# Side-chain substitutions in a minibinder against Acipenser RAD23-like protein

The target is the UV excision repair protein RAD23-like from Acipenser, or possibly one domain of it.

Target sequence: MTSTDTSVVIQVTIRTFDGKSRPMDIDTTDTVFNVTTIMSKQIERKPEDLMMVFDGCILEDEKRIQDCGIRRGSQVNLIQRYKNHKPSSLKRQNSYLMR

Starting binder: SIEEIKELEEEYIEARRNWLYILMVLLSGENGSPKSRRRLKKNVKEGKEDYEYYKNKYLEAIQ

Co-folded model of the target and the binder:
């Protein structure tokens, strides 16, 4: 028997660095990483290049949505995560490495 | 090449937008924890450095 964690789908607003806000239905038992991955496809970025911020707090990838205090109607920001890599080149590298 | 210059220009404009957006997120989230605010400030600084990197690459390529 699985735990009593209840899967609930909630709608949140995801704001992205292009200034757009998108409604998104999220399963509260999903991790921050899973949600980030879904969003990364919509904005054509790698999930490892992104971070979610809610209520001024950076969300850890392994936390579940329900553990972040995110609720129906919450607004979440998706921002660029910086590192030593070549950000745009690495994104395009996925497409061109087949050659 | 012309294609490389266009790509660099897009990267530098995007890097500028990303940096300024993180700054906006930091300023609008004044109720965040001190730890998250420090990490966000660091990410803003790194975003500015990333913007300057791509700006310089673009300027170098068009000279």
């Amino acid at each position: 028997m699985t735990s009593t964690d209840t899967s609930v789908v909630i709608q949140v607003t995801i704001r992205t660095f292009d200034g757009k806000s998108r409604p998104m239905d999220i399963d509260t038992t999903d991790t921050v990483f899973n949600v980030t991955t879904i969003m990364s496809k919509q904005i054509e970025r790698k999930p490892e290049d992104l971070m979610m911020v809610f209520d001024g707090c950076i969300l850890e990838d392994e936390k579940r949505i329900q553990d972040c205090g995110i609720r129906r109607g919450s607004q979440v920001n998706l921002i660029q995560r910086y590192k030593n890599h070549k950000p745009s080149s690495l994104k395009r590298q996925n497409s061109y490495l087949m050659r | 090449s012309i294609e490389e210059i266009k790509e660099l220009e897009e990267e530098y404009i995007e890097a500028r937008r990303n940096w300024l957006y993180i700054l906006m997120v930091l300023l609008s989230g004044e109720n965040g924890s001190p730890k998250s605010r420090r990490r966000l400030k660091k990410n803003v600084k790194e975003g500015k450095e990333d913007y300057e990197y791509y700006k310089n690459k673009y300027l170098e390529a068009i000279q």

All structures and binding effects described here are computed predictions, not measurements.

## The target's F17, I79 and Y82

Round 1 tests Y21F in the binder's first helix. Y21 lies against target R15, T16, F17 and I79, and hydrogen-bonds to N77 and the R15 backbone. The predicted effect is to boost binding, and the variant becomes the working design. F21 touches the same residues without the hydrogen bonds. The ring probably matters more here than the hydroxyl, which is costly to strip of water.

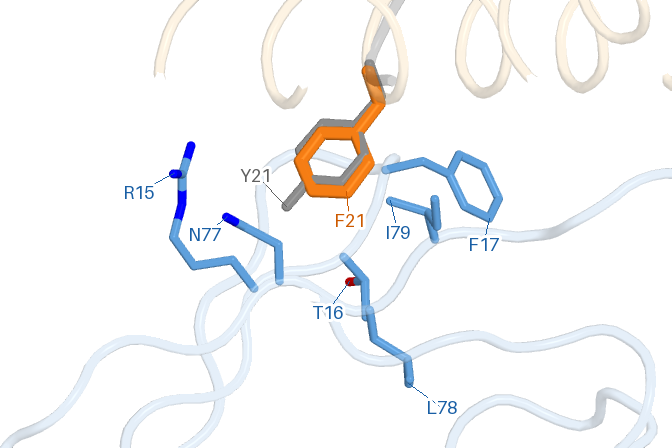
Y21F beside target R15, T16, F17, N77 and I79, with the old side chain gray, the new one orange and target residues blue. Here and below, any dashes link polar atoms that lie close in one sampled model; the text goes by what most predictions agree on, which may be fewer bonds.

Round 2 makes D50E in the second helix, where D50 touches target Y82 and hydrogen-bonds to H85. In silico, D50E should raise affinity, and it is kept. E50 retains Y82 but loses H85, while binder N43 gains contact with target M51 and a hydrogen bond to the Q80 backbone. The local contacts do not explain the gain, though glutamate's greater helix preference may contribute.

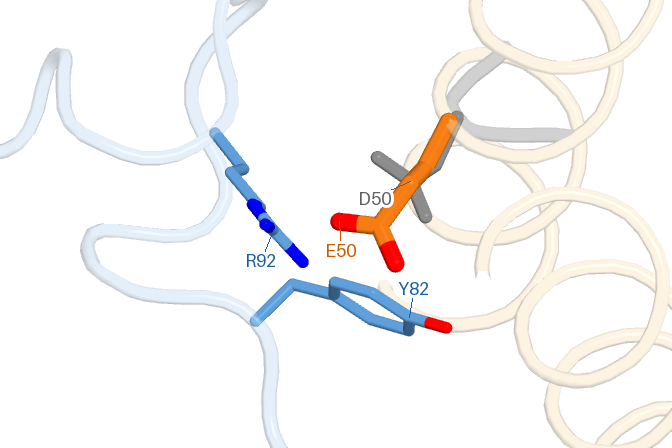
D50E near target Y82 and R92, with the old binder laid onto the new pose.

Round 3 combines F21G, V25N, E50Y and Y54R. Besides the F21 and E50 contacts above, V25 rests against target V53, N77 and I79, whereas Y54 has no consistent partner. The variant is expected to bind far less tightly than the working design and is dropped. No reliable complex emerges. Removing a ring and putting an amide against hydrophobic residues are plausible causes, but neither is isolated.

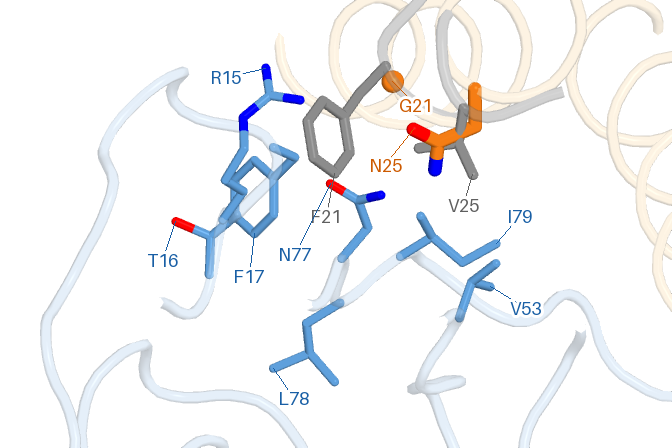
F21G and V25N laid onto the earlier pose, near target F17, V53, N77 and I79.

## The target's D55–G56 loop

Round 4 introduces G29N in a binder loop that only grazes target G56. With this swap, the binder is predicted to bind about as well as before, so G29 stays. N29 touches target D55 and G56 and hydrogen-bonds to D55. A bond at the rim may gain little over one made with water.

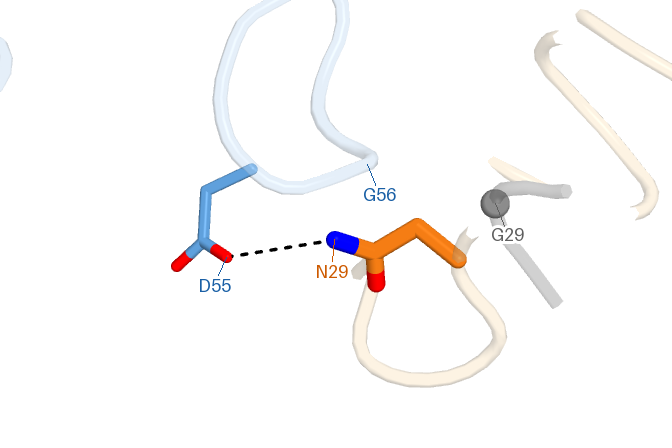
G29N beside target D55 and G56.

## Where the helices meet Y82 and I79

Round 5 pairs E46L with G47A. Binder E46 leans on target Y82, which G47 scarcely reaches. In this binder, the pair is predicted to improve binding, and both are carried forward. L46 and A47 each contact Y82. Nonpolar side chains likely suit its ring, and alanine may also steady the helix, but their contributions cannot be separated.

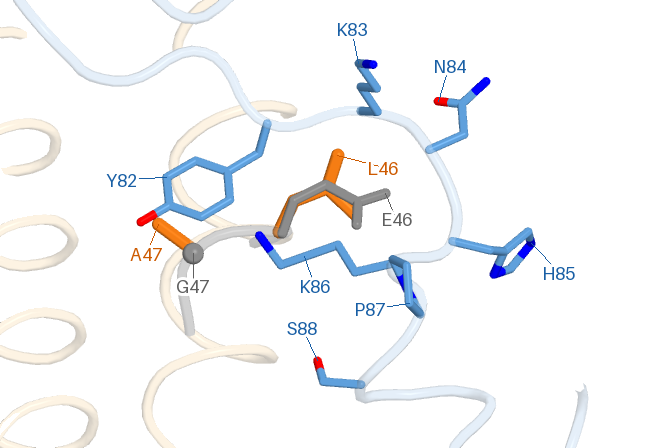
E46L and G47A beside the target segment from Y82 to S88.

Round 6 tries F21Y and I22V. F21 sits against target R15, T16, F17, N77 and I79, and I22 against I79 and Y82. What the pair does, in the model, is reduce binding, so it is set aside. Y21 recovers its hydrogen bonds, while the shorter V22 reaches only I79. The result agrees with round 1, although lost Y82 contact could also contribute.

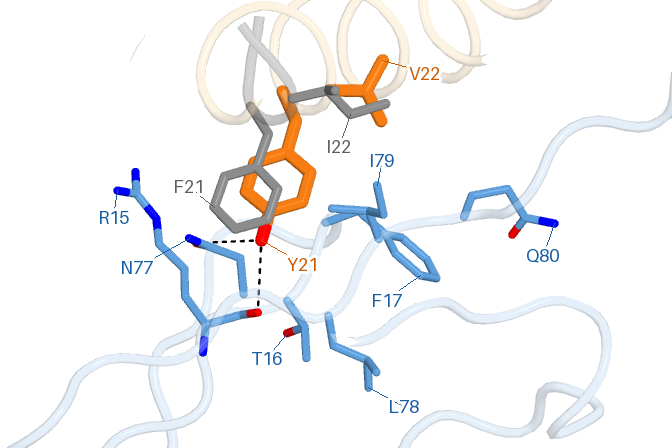
F21Y and I22V near target R15, F17, N77 and I79.

Round 7 makes R39Y, L40W, N43V and A47W. Binder R39 and L40 touch target I58, and R39 also forms a salt bridge with E60 while lying near the like-charged R81. N43 touches M51 and hydrogen-bonds to the Q80 and Y82 backbone, and A47 meets Y82. In silico, these substitutions should lower affinity sharply, and none is kept. The model finds no convincing binding mode. The large rings may crowd the interface, and valine cannot make side-chain hydrogen bonds.

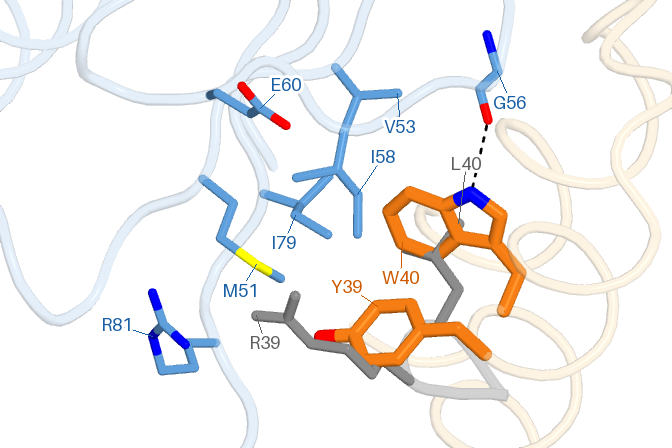
L40W and R39Y near target V53, I58, E60 and R81.

Round 8 combines N18E, F21Y, L27P and L46E. Binder N18 touches target F17 and hydrogen-bonds to Y82, F21 occupies its site by F17 and I79, L27 has no regular contact, and L46 rests on Y82. This variant should bind much less tightly by prediction, and it is discarded. The pose shifts: E18 and E46 form salt bridges with target R45 and R81, P27 meets V53 and I58, and binder R39 loses its bridge to E60. Proline may distort the first helix, and F21Y and L46E also undo earlier substitutions.

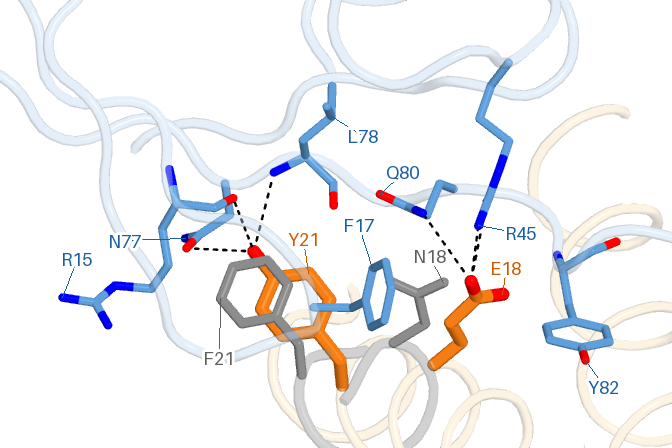
F21Y and N18E near target R15, F17, R45 and Y82.

## The target's M51 and I58

Round 9 tests N43D and Y53R. Binder N43 touches target M51 and Y82 and bonds to the Q80 and Y82 backbone, while binder Y53 contacts K91. Swapping these in leaves a much weaker predicted binder, which is not retained. Its placement on the target is uncertain. Aspartate lacks asparagine's hydrogen-bond donor, and arginine could repel K91, so either may be responsible.

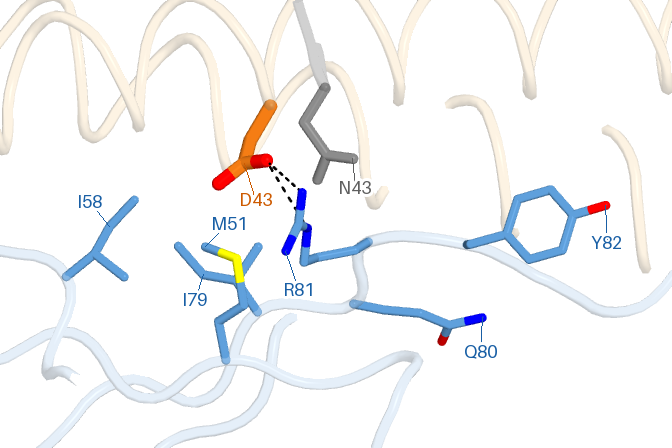
N43D near target M51, Q80, R81 and Y82.

Round 10 makes R17Y and L40Y. Binder R17 touches target F17, and L40 touches I58. In this binder, the pair greatly reduces predicted binding and is dropped. No dependable pose results. Together with round 7, this suggests limited room at position 40, although neither round tests that position alone.

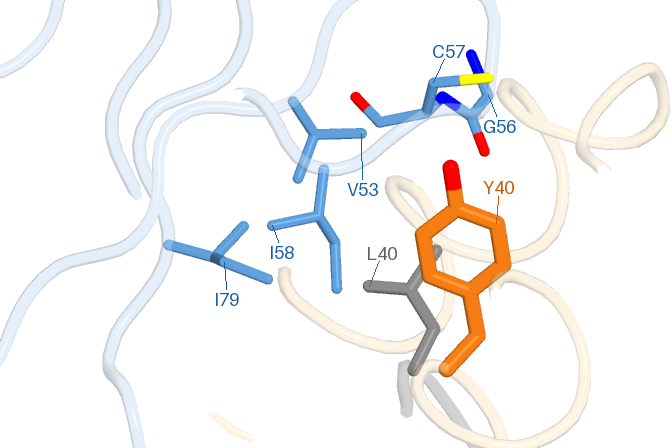
L40Y laid onto the earlier pose, near target V53, C57, I58 and I79.

## The target surface from R15 to R81

Round 11 pairs E14F with F21T. Binder E14 forms a salt bridge with target R45, and F21 covers the patch around F17 and I79. The modelled effect is a large loss of binding, and the working design stands. The complex cannot be placed with confidence. Phenylalanine cannot replace the salt bridge, and threonine is probably too small to fill the ring's space.

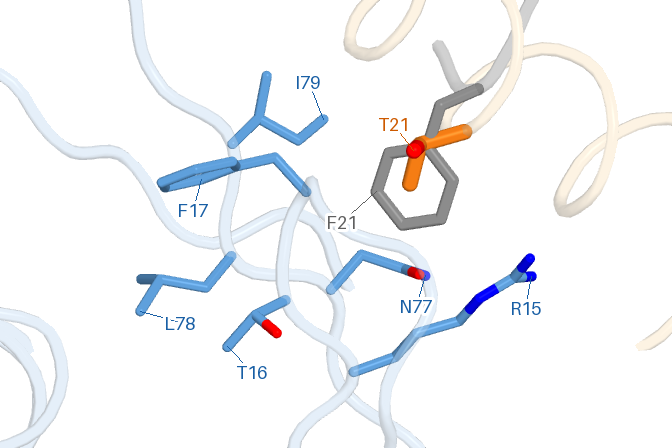
F21T near target R15, T16, F17, N77 and I79.

Round 12 tries V25Y and E50Q. Binder V25 nestles against target V53, N77 and I79, and E50 against Y82. In silico, affinity should fall steeply, so neither is adopted. Again there is no trustworthy pose. Tyrosine may overfill the valine site, which seems a likelier cause than the similarly sized glutamine.

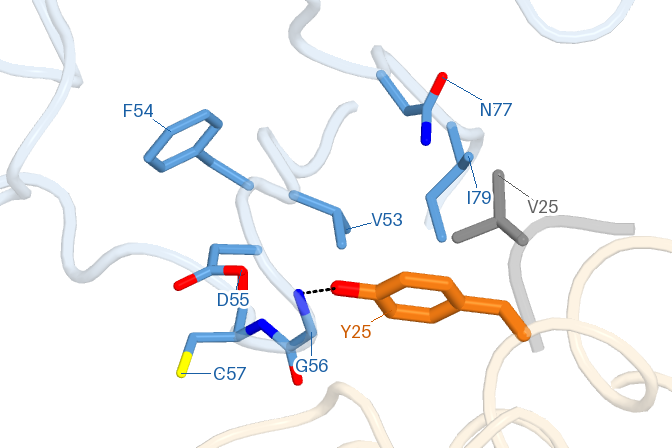
V25Y near target V53, G56, N77 and I79.

Round 13 combines N18I, M24E, R39E and N43Q. Binder N18 contacts target F17 and Y82, and M24 just brushes R15. R39 lies on I58 near E60 and R81, and N43 touches M51 and bonds to the Q80 and Y82 backbone. The variant is expected to bind more tightly and becomes the working design. I18 contacts F17, Q80 and Y82, and E24 forms a salt bridge with R15. E39 keeps I58 and loses the E60 bridge, but no longer puts a positive charge near R81. Q43 adds R81 contact and retains the bond to the Y82 backbone. Better nonpolar fit and charge matching probably help, though no substitution can be credited alone.

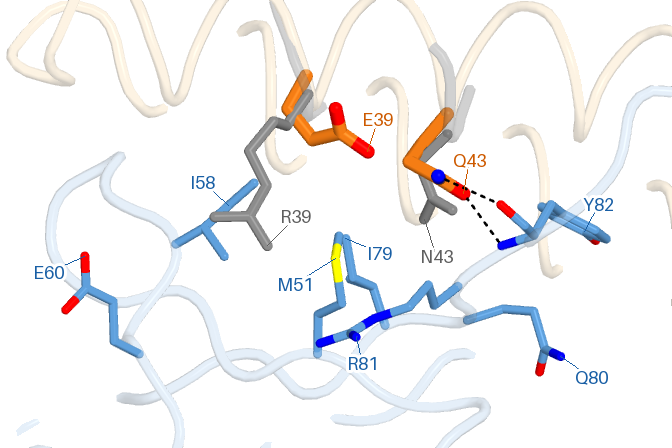
N43Q and R39E near target M51, I58, E60, R81 and Y82.

Round 14 makes E10F, I18E, E24D and S33H. Binder E10 has no stable partner, I18 meets target F17, Q80 and Y82, E24 pairs with R15, and S33 skims G56 and C57. With these swapped in, the binder ends up far weaker in the prediction, so they are rejected. F10, D24 and H33 behave much like their predecessors. E18 bridges to target R45 and R92, while binder E14 loses R45 and F17. As in round 8, glutamate at position 18 accompanies a large loss, perhaps because a charge suits this aromatic surroundings poorly.

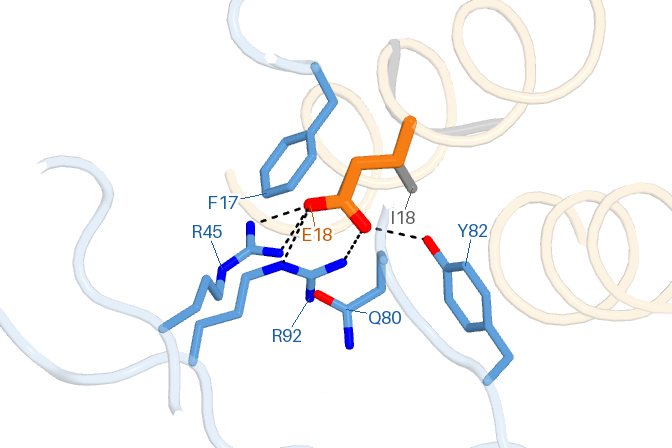
I18E near target F17, R45, Y82 and R92.

## The target's C-terminal segment

Round 15 tests E49A, at a binder residue only marginally in contact with target P87. In this binder, E49A is predicted to leave binding about the same, and E49 stays. A49 makes no persistent contact, suggesting that the original one contributes little.

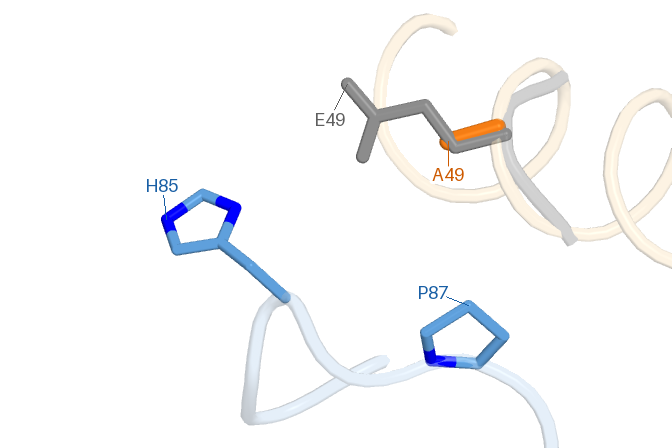
E49A near target H85 and P87.

Round 16 introduces E11L, where the binder has no lasting contact with the target. What it does, by prediction, is leave binding essentially as it was, and it is not kept. L11 reaches target M98, near a chain end that may be too mobile to offer much.

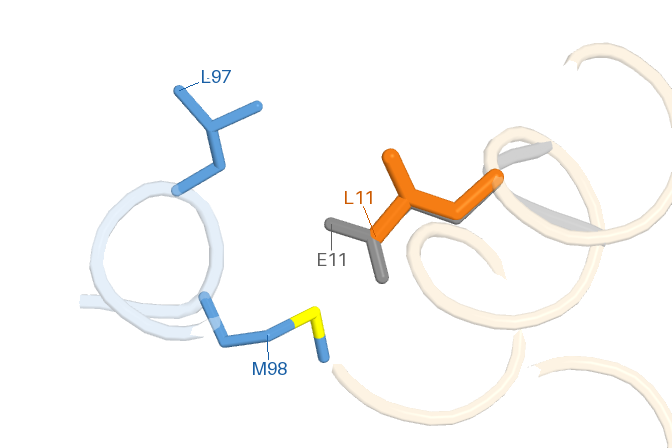
E11L near target L97 and M98, with the old binder laid onto the new pose.

## What the predictions favor

The best design comes from round 13 and carries N18I, Y21F, M24E, R39E, N43Q, E46L, G47A and D50E. It is predicted to bind far better than the starting binder, with a confidently modelled interface.

Final binder: SIEEIKELEEEYIEARRIWLFILEVLLSGENGSPKSRRELKKQVKLAKEEYEYYKNKYLEAIQ

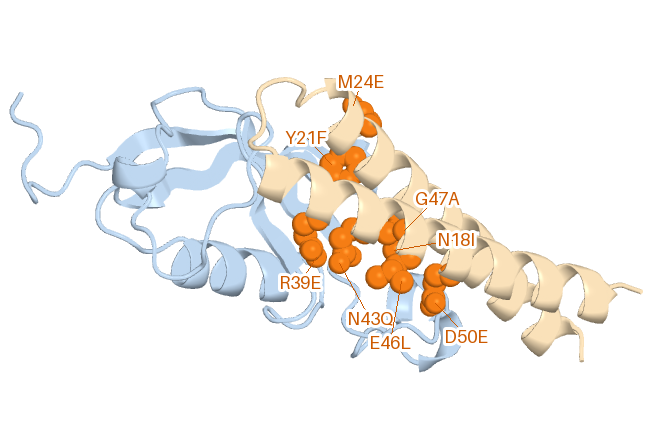
The final complex, with the target pale blue, the binder pale orange and side chains that differ from the start as orange spheres.

The predictions favor a largely nonpolar center. On the binder's first helix, this means phenylalanine at 21 against target F17 and I79, isoleucine at 18 and 22, and a compact valine at 25 against V53. On the second, leucine at 40 meets target I58, while L46, A47 and E50 gather around Y82. Position 43 appears to need an amide that can bond to the target backbone. Binder glutamates at 14 and 24 complement target R45 and R15.

The predictions argue against shrinking position 21 or restoring its hydroxyl, placing large rings at 25 or 40, putting acids at 18 or 43, and introducing proline into the first helix. Most of these warnings come from combined substitutions and remain inferences. Added peripheral contacts with target D55 or M98 bring no clear predicted benefit.